The binder covered a surface of the target, the bacterial UPF0102 protein SAMN06265353_1200, where a helix lies beside several strands and their adjoining loops. Hydrophobic side chains are mixed there with lysines, arginines and glutamates. The starting design, a minibinder of 63 residues, met this surface with three helices and the loops between them.

Target sequence: MKGKRFEDIACAYLESKGYKILRRNFYCKGGEIDIIAIEGDTVVFIEVKGSTKMTFGDPAERIDKRKIERLLRCMEEFLAENPYENVRVDALIVRGKEVEHIKGIEL

Starting binder sequence: MSPRELREFRRRMIRFLSDDDSDASDFEVLRIMFGGRGTLSPRDVREMLRIYREVRRELARRR

In silico complex, binder last:
Amino acid sequence: MKGKRFEDIACAYLESKGYKILRRNFYCKGGEIDIIAIEGDTVVFIEVKGSTKMTFGDPAERIDKRKIERLLRCMEEFLAENPYENVRVDALIVRGKEVEHIKGIEL
Amino acid sequence: MSPRELREFRRRMIRFLSDDDSDASDFEVLRIMFGGRGTLSPRDVREMLRIYREVRRELARRR
């Protein structure tokens, strides 16, 4: 339930910025991509994270290294059926009603 | 991806998967995986998945 609420906020944000939402909760073998959208000619795979203003360091927030393989596999499955040539991965952090958009996950 | 970019990605994956003490957040992991590239091609995604699996298998054998 709460993950779906953050996704609703994320989708509204993306649409306000001109993205076209293609899929929500794209399910693949053992994994899921939160949002798949289009910006121009680029398909964007988007991870959404909500923040509840709790102190970070909660063990439930630790990384599952297998999640990386599942993400890449889901992307590969989507791209095999939907031949986009430009791909990007973004992150959206939802804090209440504020959205931080990290485009292309750049360093 | 160029051969140089593939080697750099492989080195990042080895470092990431070897780190038993990692407390990286989901977003830090995404930055490790995709950082410095911007856009990718579908071939890049396939190559990244292949390399990730190779590194995982290699590290499992080194115990």

All structures and binding outcomes here were model predictions, and experiments might show something different. Each variant was made by mutating the incumbent, meaning the best binder so far, and was then compared with it.

Looking at Tyr52His, in the binder's third helix, the predicted binding verdict was neutral. Tyrosine had packed against the target's Ile68 and Glu69 and hydrogen bonded to the backbone of its Lys65. The shorter histidine kept the packing but lost the bond, and the binder's Phe16 lost its own hydrogen bond to Lys65. Neither bond seemed essential, and the starting design remained the incumbent.

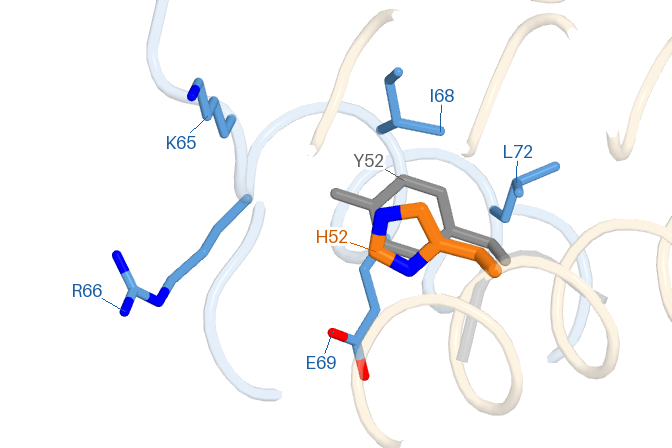
Tyr52His near the target's Lys65, Ile68 and Glu69, with the old side chain gray, the new one orange and target residues blue. These views use one predicted model apiece and draw its polar contacts as dashes; some don't hold up in repeat predictions, and the text doesn't count them.

The variant combining Asp19Ser, Arg31His and Arg56Gly, modelled in complex with the target, seemed no different as a binder. In the first loop, Ser19 preserved a backbone hydrogen bond to the target's Lys65, and in the second helix His31 still rested on the target's Ile105 and Leu107. Gly56 gave up a salt bridge from the third helix to the target's Glu69, suggesting that this charge pair was dispensable.

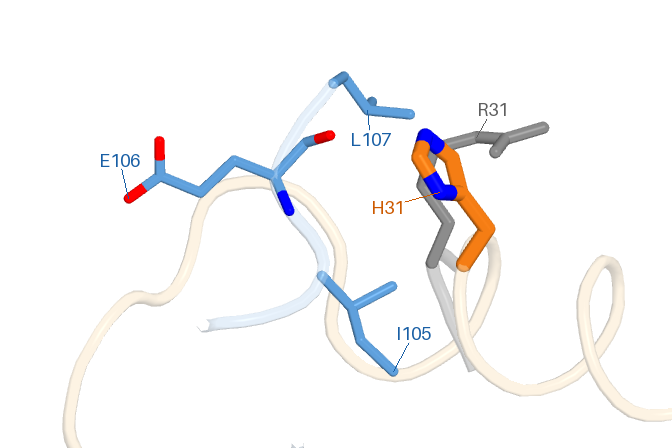
Arg31His beside the target's Ile105, Glu106 and Leu107.

With Phe16Asn, Asp23Gln and Pro42Tyr together, predicted binding trailed that of the incumbent, and the binder could not be placed reliably. Phe16, in the first helix, had packed on the target's Lys65 and Ile68, and Pro42, at the start of the third, on its Leu79, Glu85 and Val87. Asp23, in a loop, had no lasting partner. Losing the aromatic ring or crowding the proline's site could have been responsible.

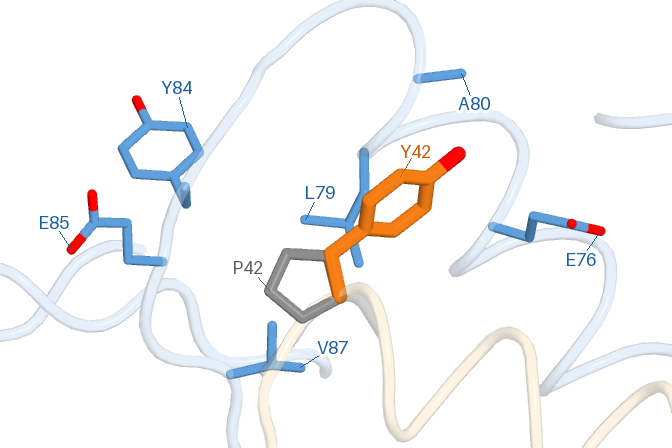
Pro42Tyr among the target's Leu79, Tyr84, Glu85 and Val87.

When Phe16Trp, Arg31Met and Arg56Leu were included, the binder was expected to track the incumbent closely. Trp16 covered the same target residues as phenylalanine, though without the backbone hydrogen bond. Met31 kept the target's Leu107 and traded Ile105 for Ile102, while Leu56 only grazed the target's Arg66 and Glu69. Position 31 apparently needed no charge to lie against these hydrophobic neighbors.

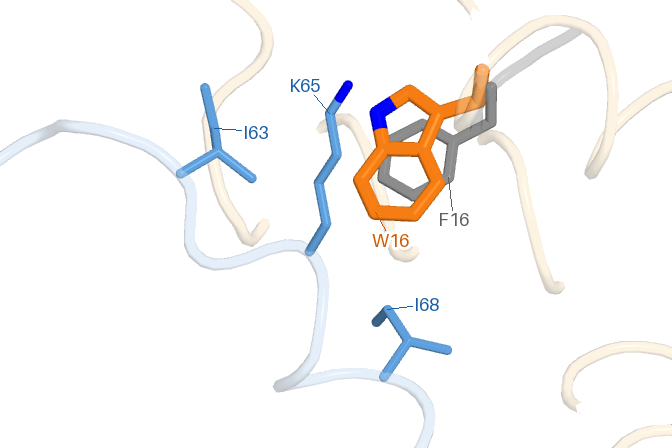
Phe16Trp beside the target's Ile63, Lys65 and Ile68.

Relative to the incumbent, Leu49Arg gave an equivalent binder in the prediction. From the third helix, arginine retained leucine's packing on the target's Leu72 and Arg73 and added a salt bridge to its Glu76. It also brought positive charge close to Arg73, so attraction and repulsion may have cancelled.

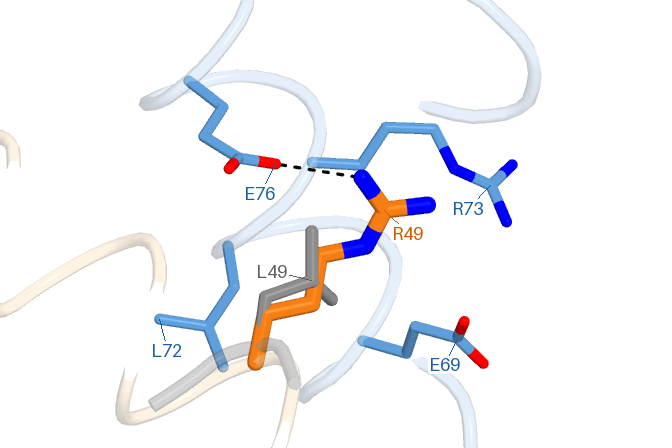
Leu49Arg facing the target's Leu72, Arg73 and Glu76.

For Met33Tyr, Gly38Thr and Tyr52Trp together, the computed verdict was unfavorable, and no dependable bound arrangement emerged. Met33, in the second helix, had lain against the target's Ile68 and Leu72, and Tyr52 had also touched Ile68. Enlarging both may have overfilled that space. Alternatively, threonine may have strained the second loop, where the flexible Gly38 had only skimmed the target.

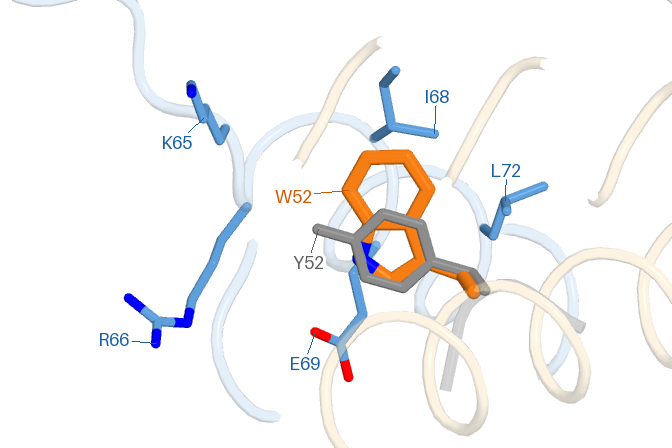
Tyr52Trp near the target's Lys65, Ile68, Glu69 and Leu72.

The Asp19Lys variant, modelled on the target, appeared to bind much like the incumbent. Despite the reversed charge, the backbone hydrogen bond to the target's Lys65 survived, as it had with serine. A contact made through the main chain can be fairly indifferent to the side chain.

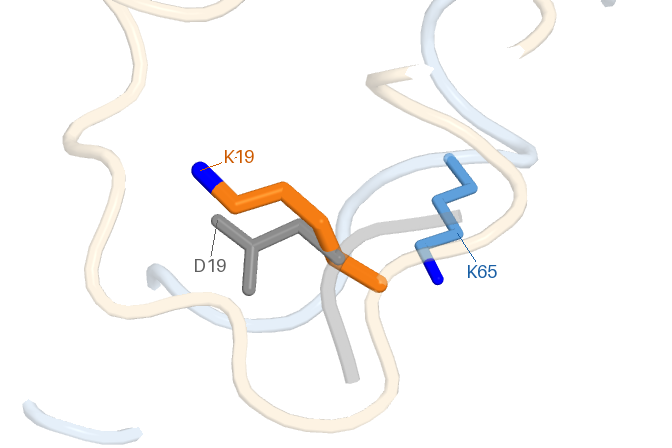
Asp19Lys next to the target's Lys65.

With Ala24Tyr, Phe27Leu and Thr39Ile, predicted binding far surpassed that of the incumbent. In the second helix, Phe27 had packed on the target's Lys49, Ala91 and Ile93, whereas the smaller leucine settled on its Ile102. In the second loop, Thr39 had hardly reached the target, but isoleucine packed against its Asn86 and Arg88. Tyr24, in the first loop, only brushed the target's Glu61 and Ile63. A better fit at 27 or more nonpolar contact at 39 could explain the gain, but neither was isolated. All three mutations were carried forward in the new incumbent.

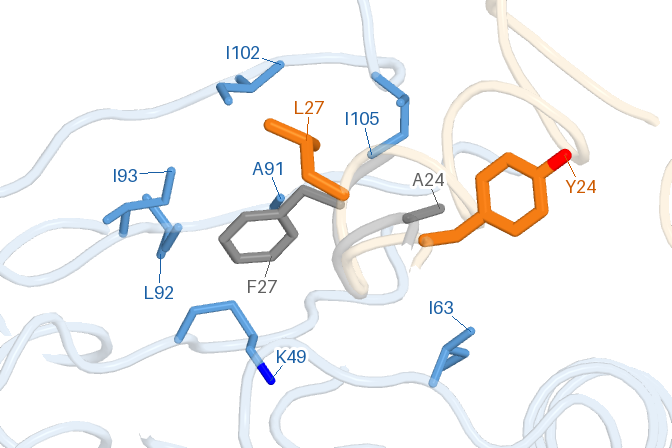
Phe27Leu and Ala24Tyr near the target's Lys49, Ile63, Ala91, Ile93 and Ile102.

Once Met33Val was included, the binder was expected to outbind the incumbent. Valine kept methionine's contact with the target's Ile68 and gave up its Leu72, while the binder's Leu49 regained packing on the target's Arg73. A compact side chain may have let the helices seat more comfortably, which would also fit the poorer showing of the variant containing Tyr33. Val33 joined the incumbent.

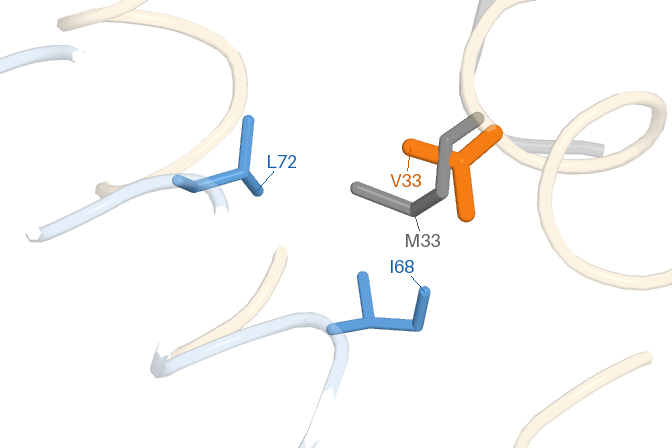
Met33Val beside the target's Ile68 and Leu72.

Compared with the incumbent, Arg62Ala left predicted binding essentially unchanged. This binder position lay at the far end of the third helix, and neither side chain made steady contact with the target, so there was little to lose or gain.

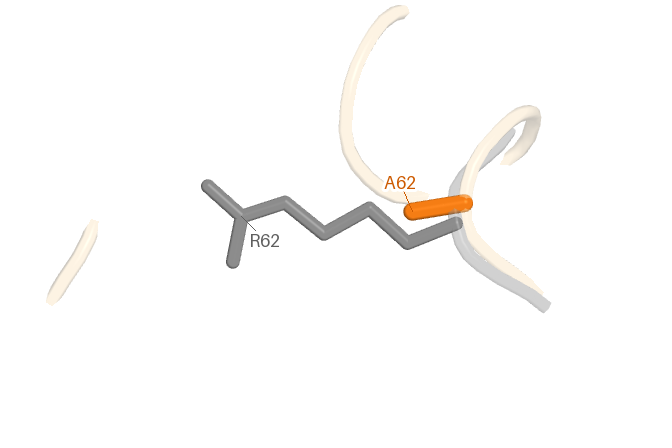
Arg62Ala, with no target residue close enough to be drawn.

Looking at Phe34Ile, in the second helix, the predicted verdict was strongly unfavorable. The phenylalanine ring had spanned the target's helical Leu71, Leu72 and Met75 and the strand residue Val89. Isoleucine reached only Val89. Because both side chains are hydrophobic, the loss probably came from size and shape, with the shorter, branched one leaving the pocket underfilled.

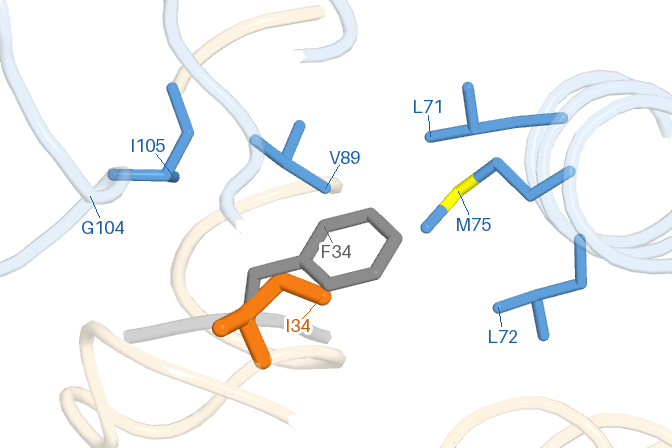
Phe34Ile among the target's Leu71, Leu72, Met75 and Val89.

The Ile39Leu variant, in the modelled complex, seemed about as strong a binder as the incumbent. Leucine lost the packing on the target's Asn86 and Arg88 and made only glancing contact with its Thr42, Val87 and Arg88. That particular packing was therefore unlikely to be the whole reason for the earlier large gain.

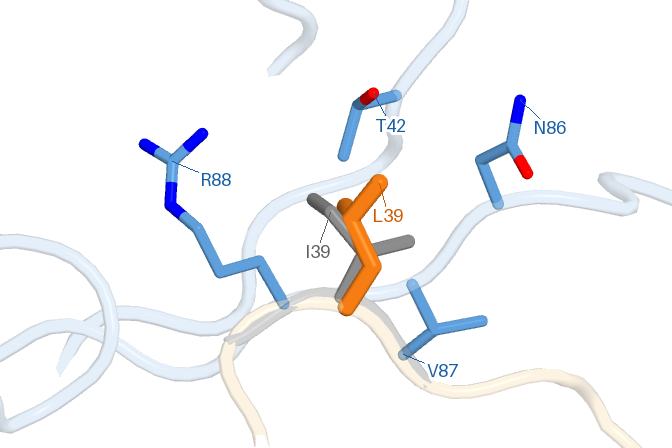
Ile39Leu near the target's Thr42, Asn86, Val87 and Arg88.

Computed binding by the Pro42Thr variant fell behind that of the incumbent. Threonine kept the target's Leu79, lost its Glu85 and formed hydrogen bonds with the backbone of its Tyr84, while the binder's Arg46 gained a salt bridge to the target's Glu76. New polar contacts often barely repay the water they displace, and proline's rigid ring may have mattered more by bracing the start of the helix.

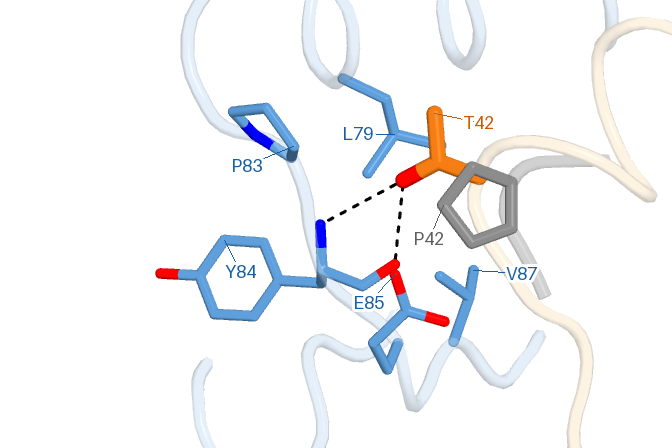
Pro42Thr beside the target's Leu79, Tyr84 and Glu85.

With Phe34Ile, Ile39Thr and Leu40Ile all present, the binder was expected to underperform the incumbent by a wide margin. Ile34 again reached only the target's Val89, and Thr39 held its Asn86 but not Arg88. In the same loop, Ile40 retained leucine's packing and backbone hydrogen bond with the target's Val87. Phe34Ile had caused a large predicted loss by itself and was the likeliest cause here.

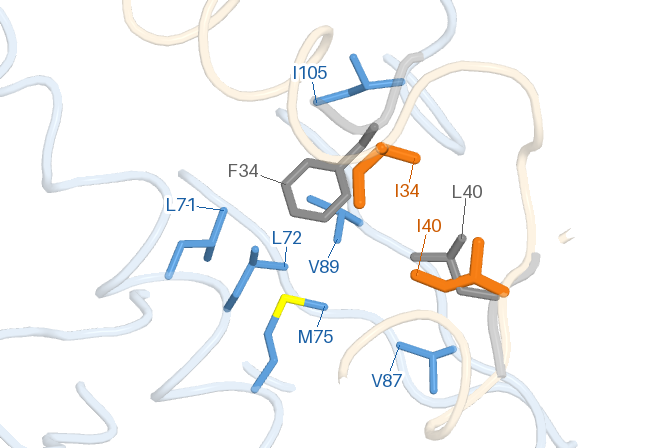
Phe34Ile and Leu40Ile near the target's Leu71, Leu72, Met75, Val87 and Val89.

Relative to the incumbent, Asp26Gln, Leu27Trp and Tyr52Met made a poorer binder in the prediction. In the second helix, the uncharged Gln26 lost aspartate's salt bridges to the target's Lys49 and Lys67. Trp27 spread beyond the target's Ile102 onto its Phe56, Ala91 and Ile93, but the binder's nearby Leu30 and Arg31 each lost packing, hinting that the bulky ring displaced the helix. Met52 kept the target's Ile68 without the hydrogen bond to its Lys65. The contributions could not be separated.

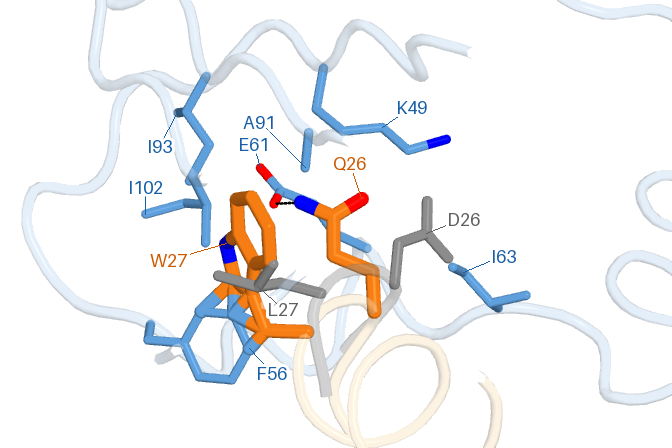
Asp26Gln and Leu27Trp near the target's Lys49, Phe56, Ile93 and Ile102.

For Arg46Phe, in the third helix, the computed verdict was neutral. Arginine had packed on the target's Glu76, and phenylalanine did the same while also reaching its Leu79. The binder's Val45 lost contact with Glu76, so packing may simply have been redistributed.

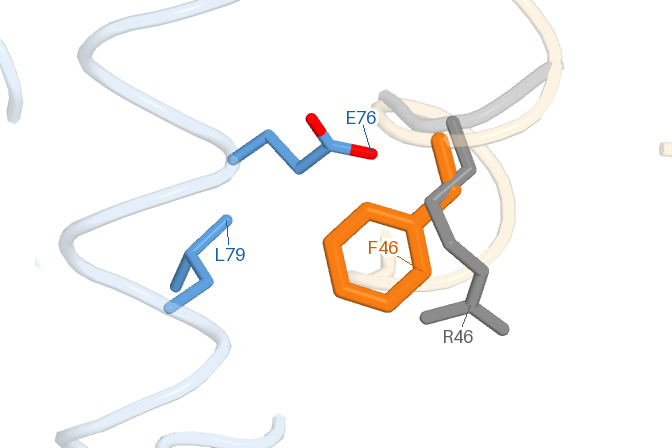
Arg46Phe beside the target's Glu76 and Leu79.

The Arg37Phe variant, modelled with the target, was seemingly a stronger binder and became the incumbent. Neither side chain at this position in the second loop touched the target steadily, although the binder's distant Phe16 regained packing on the target's Ile68. The contacts did not explain the improvement, and an effect on the binder's own loop was only a possibility.

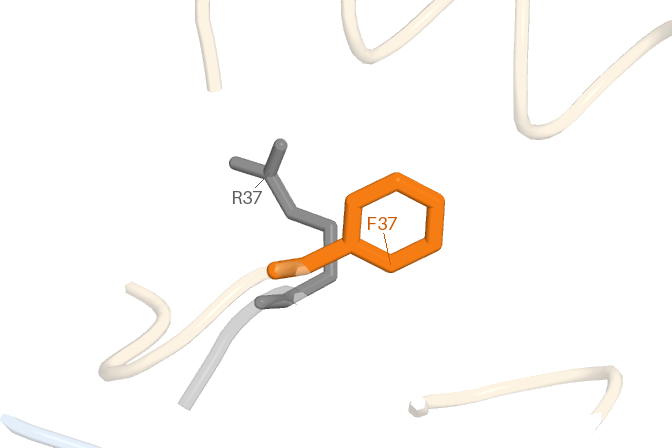
Arg37Phe, with no target residue near enough to be shown.

Predicted binding by the Leu40Ile variant resembled that of the incumbent. The packing and the backbone hydrogen bond with the target's Val87 both persisted, with small shifts elsewhere. Either aliphatic shape apparently served, which supported blaming position 34 when the two mutations had appeared together.

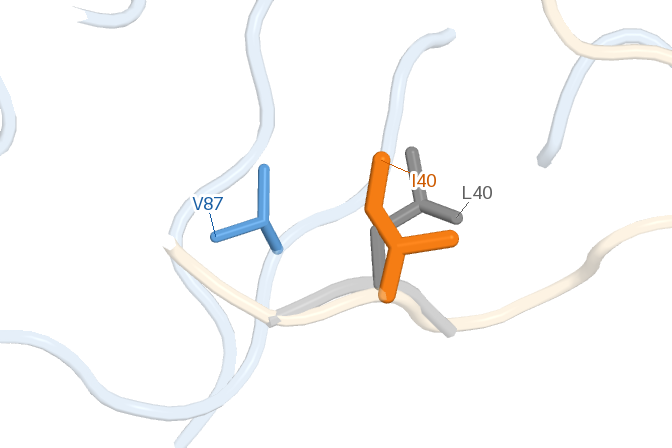
Leu40Ile against the target's Val87.

As long as Arg56Lys was the only change, the binder was expected to stay level with the incumbent. Lysine kept the salt bridge to the target's Glu69 and shed both the packing and the like-charge encounter with its Arg66. As in the variants with glycine and leucine there, position 56 seemed tolerant.

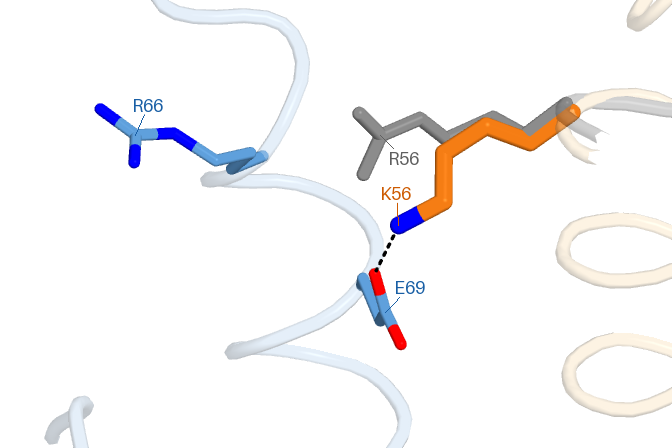
Arg56Lys near the target's Arg66 and Glu69.

The best design overall carried Ala24Tyr, Phe27Leu, Met33Val, Arg37Phe and Thr39Ile. Its interface was modelled with confidence, and it was predicted to bind far better than the starting design.

Final binder sequence: MSPRELREFRRRMIRFLSDDDSDYSDLEVLRIVFGGFGILSPRDVREMLRIYREVRRELARRR

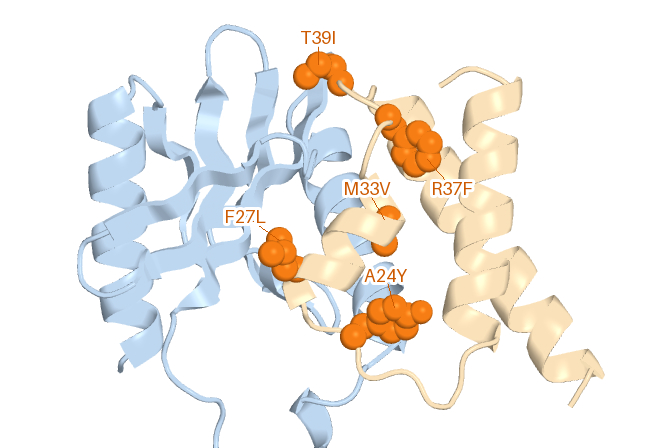
The whole final complex, with the target pale blue, the binder pale orange and the side chains that differ from the start as orange spheres.

For this target, the predictions favored well-fitted hydrophobic side chains. The clearest need was a large ring at binder position 34, with phenylalanine spanning the target's Leu71, Leu72, Met75 and Val89. They also favored compact valine at 33 against the target's Ile68, proline at 42 by its Leu79, and leucine or isoleucine at 40, whose backbone paired with its Val87. Tyr24, Leu27 and Ile39 were favored as a set, with leucine also acceptable at 39, and Phe37 helped for unclear reasons.

On weaker evidence from combined mutations, the predictions favored keeping aromatic residues at binder positions 16 and 52, near the target's Ile68, and aspartate at 26, between its Lys49 and Lys67. Binder positions 19, 31, 46, 49, 56 and 62 accepted changes of charge with little predicted effect. The changes to avoid were shrinking Phe34, trading Pro42 for hydrogen bonds and, more tentatively, putting bulky rings at 27 or 33.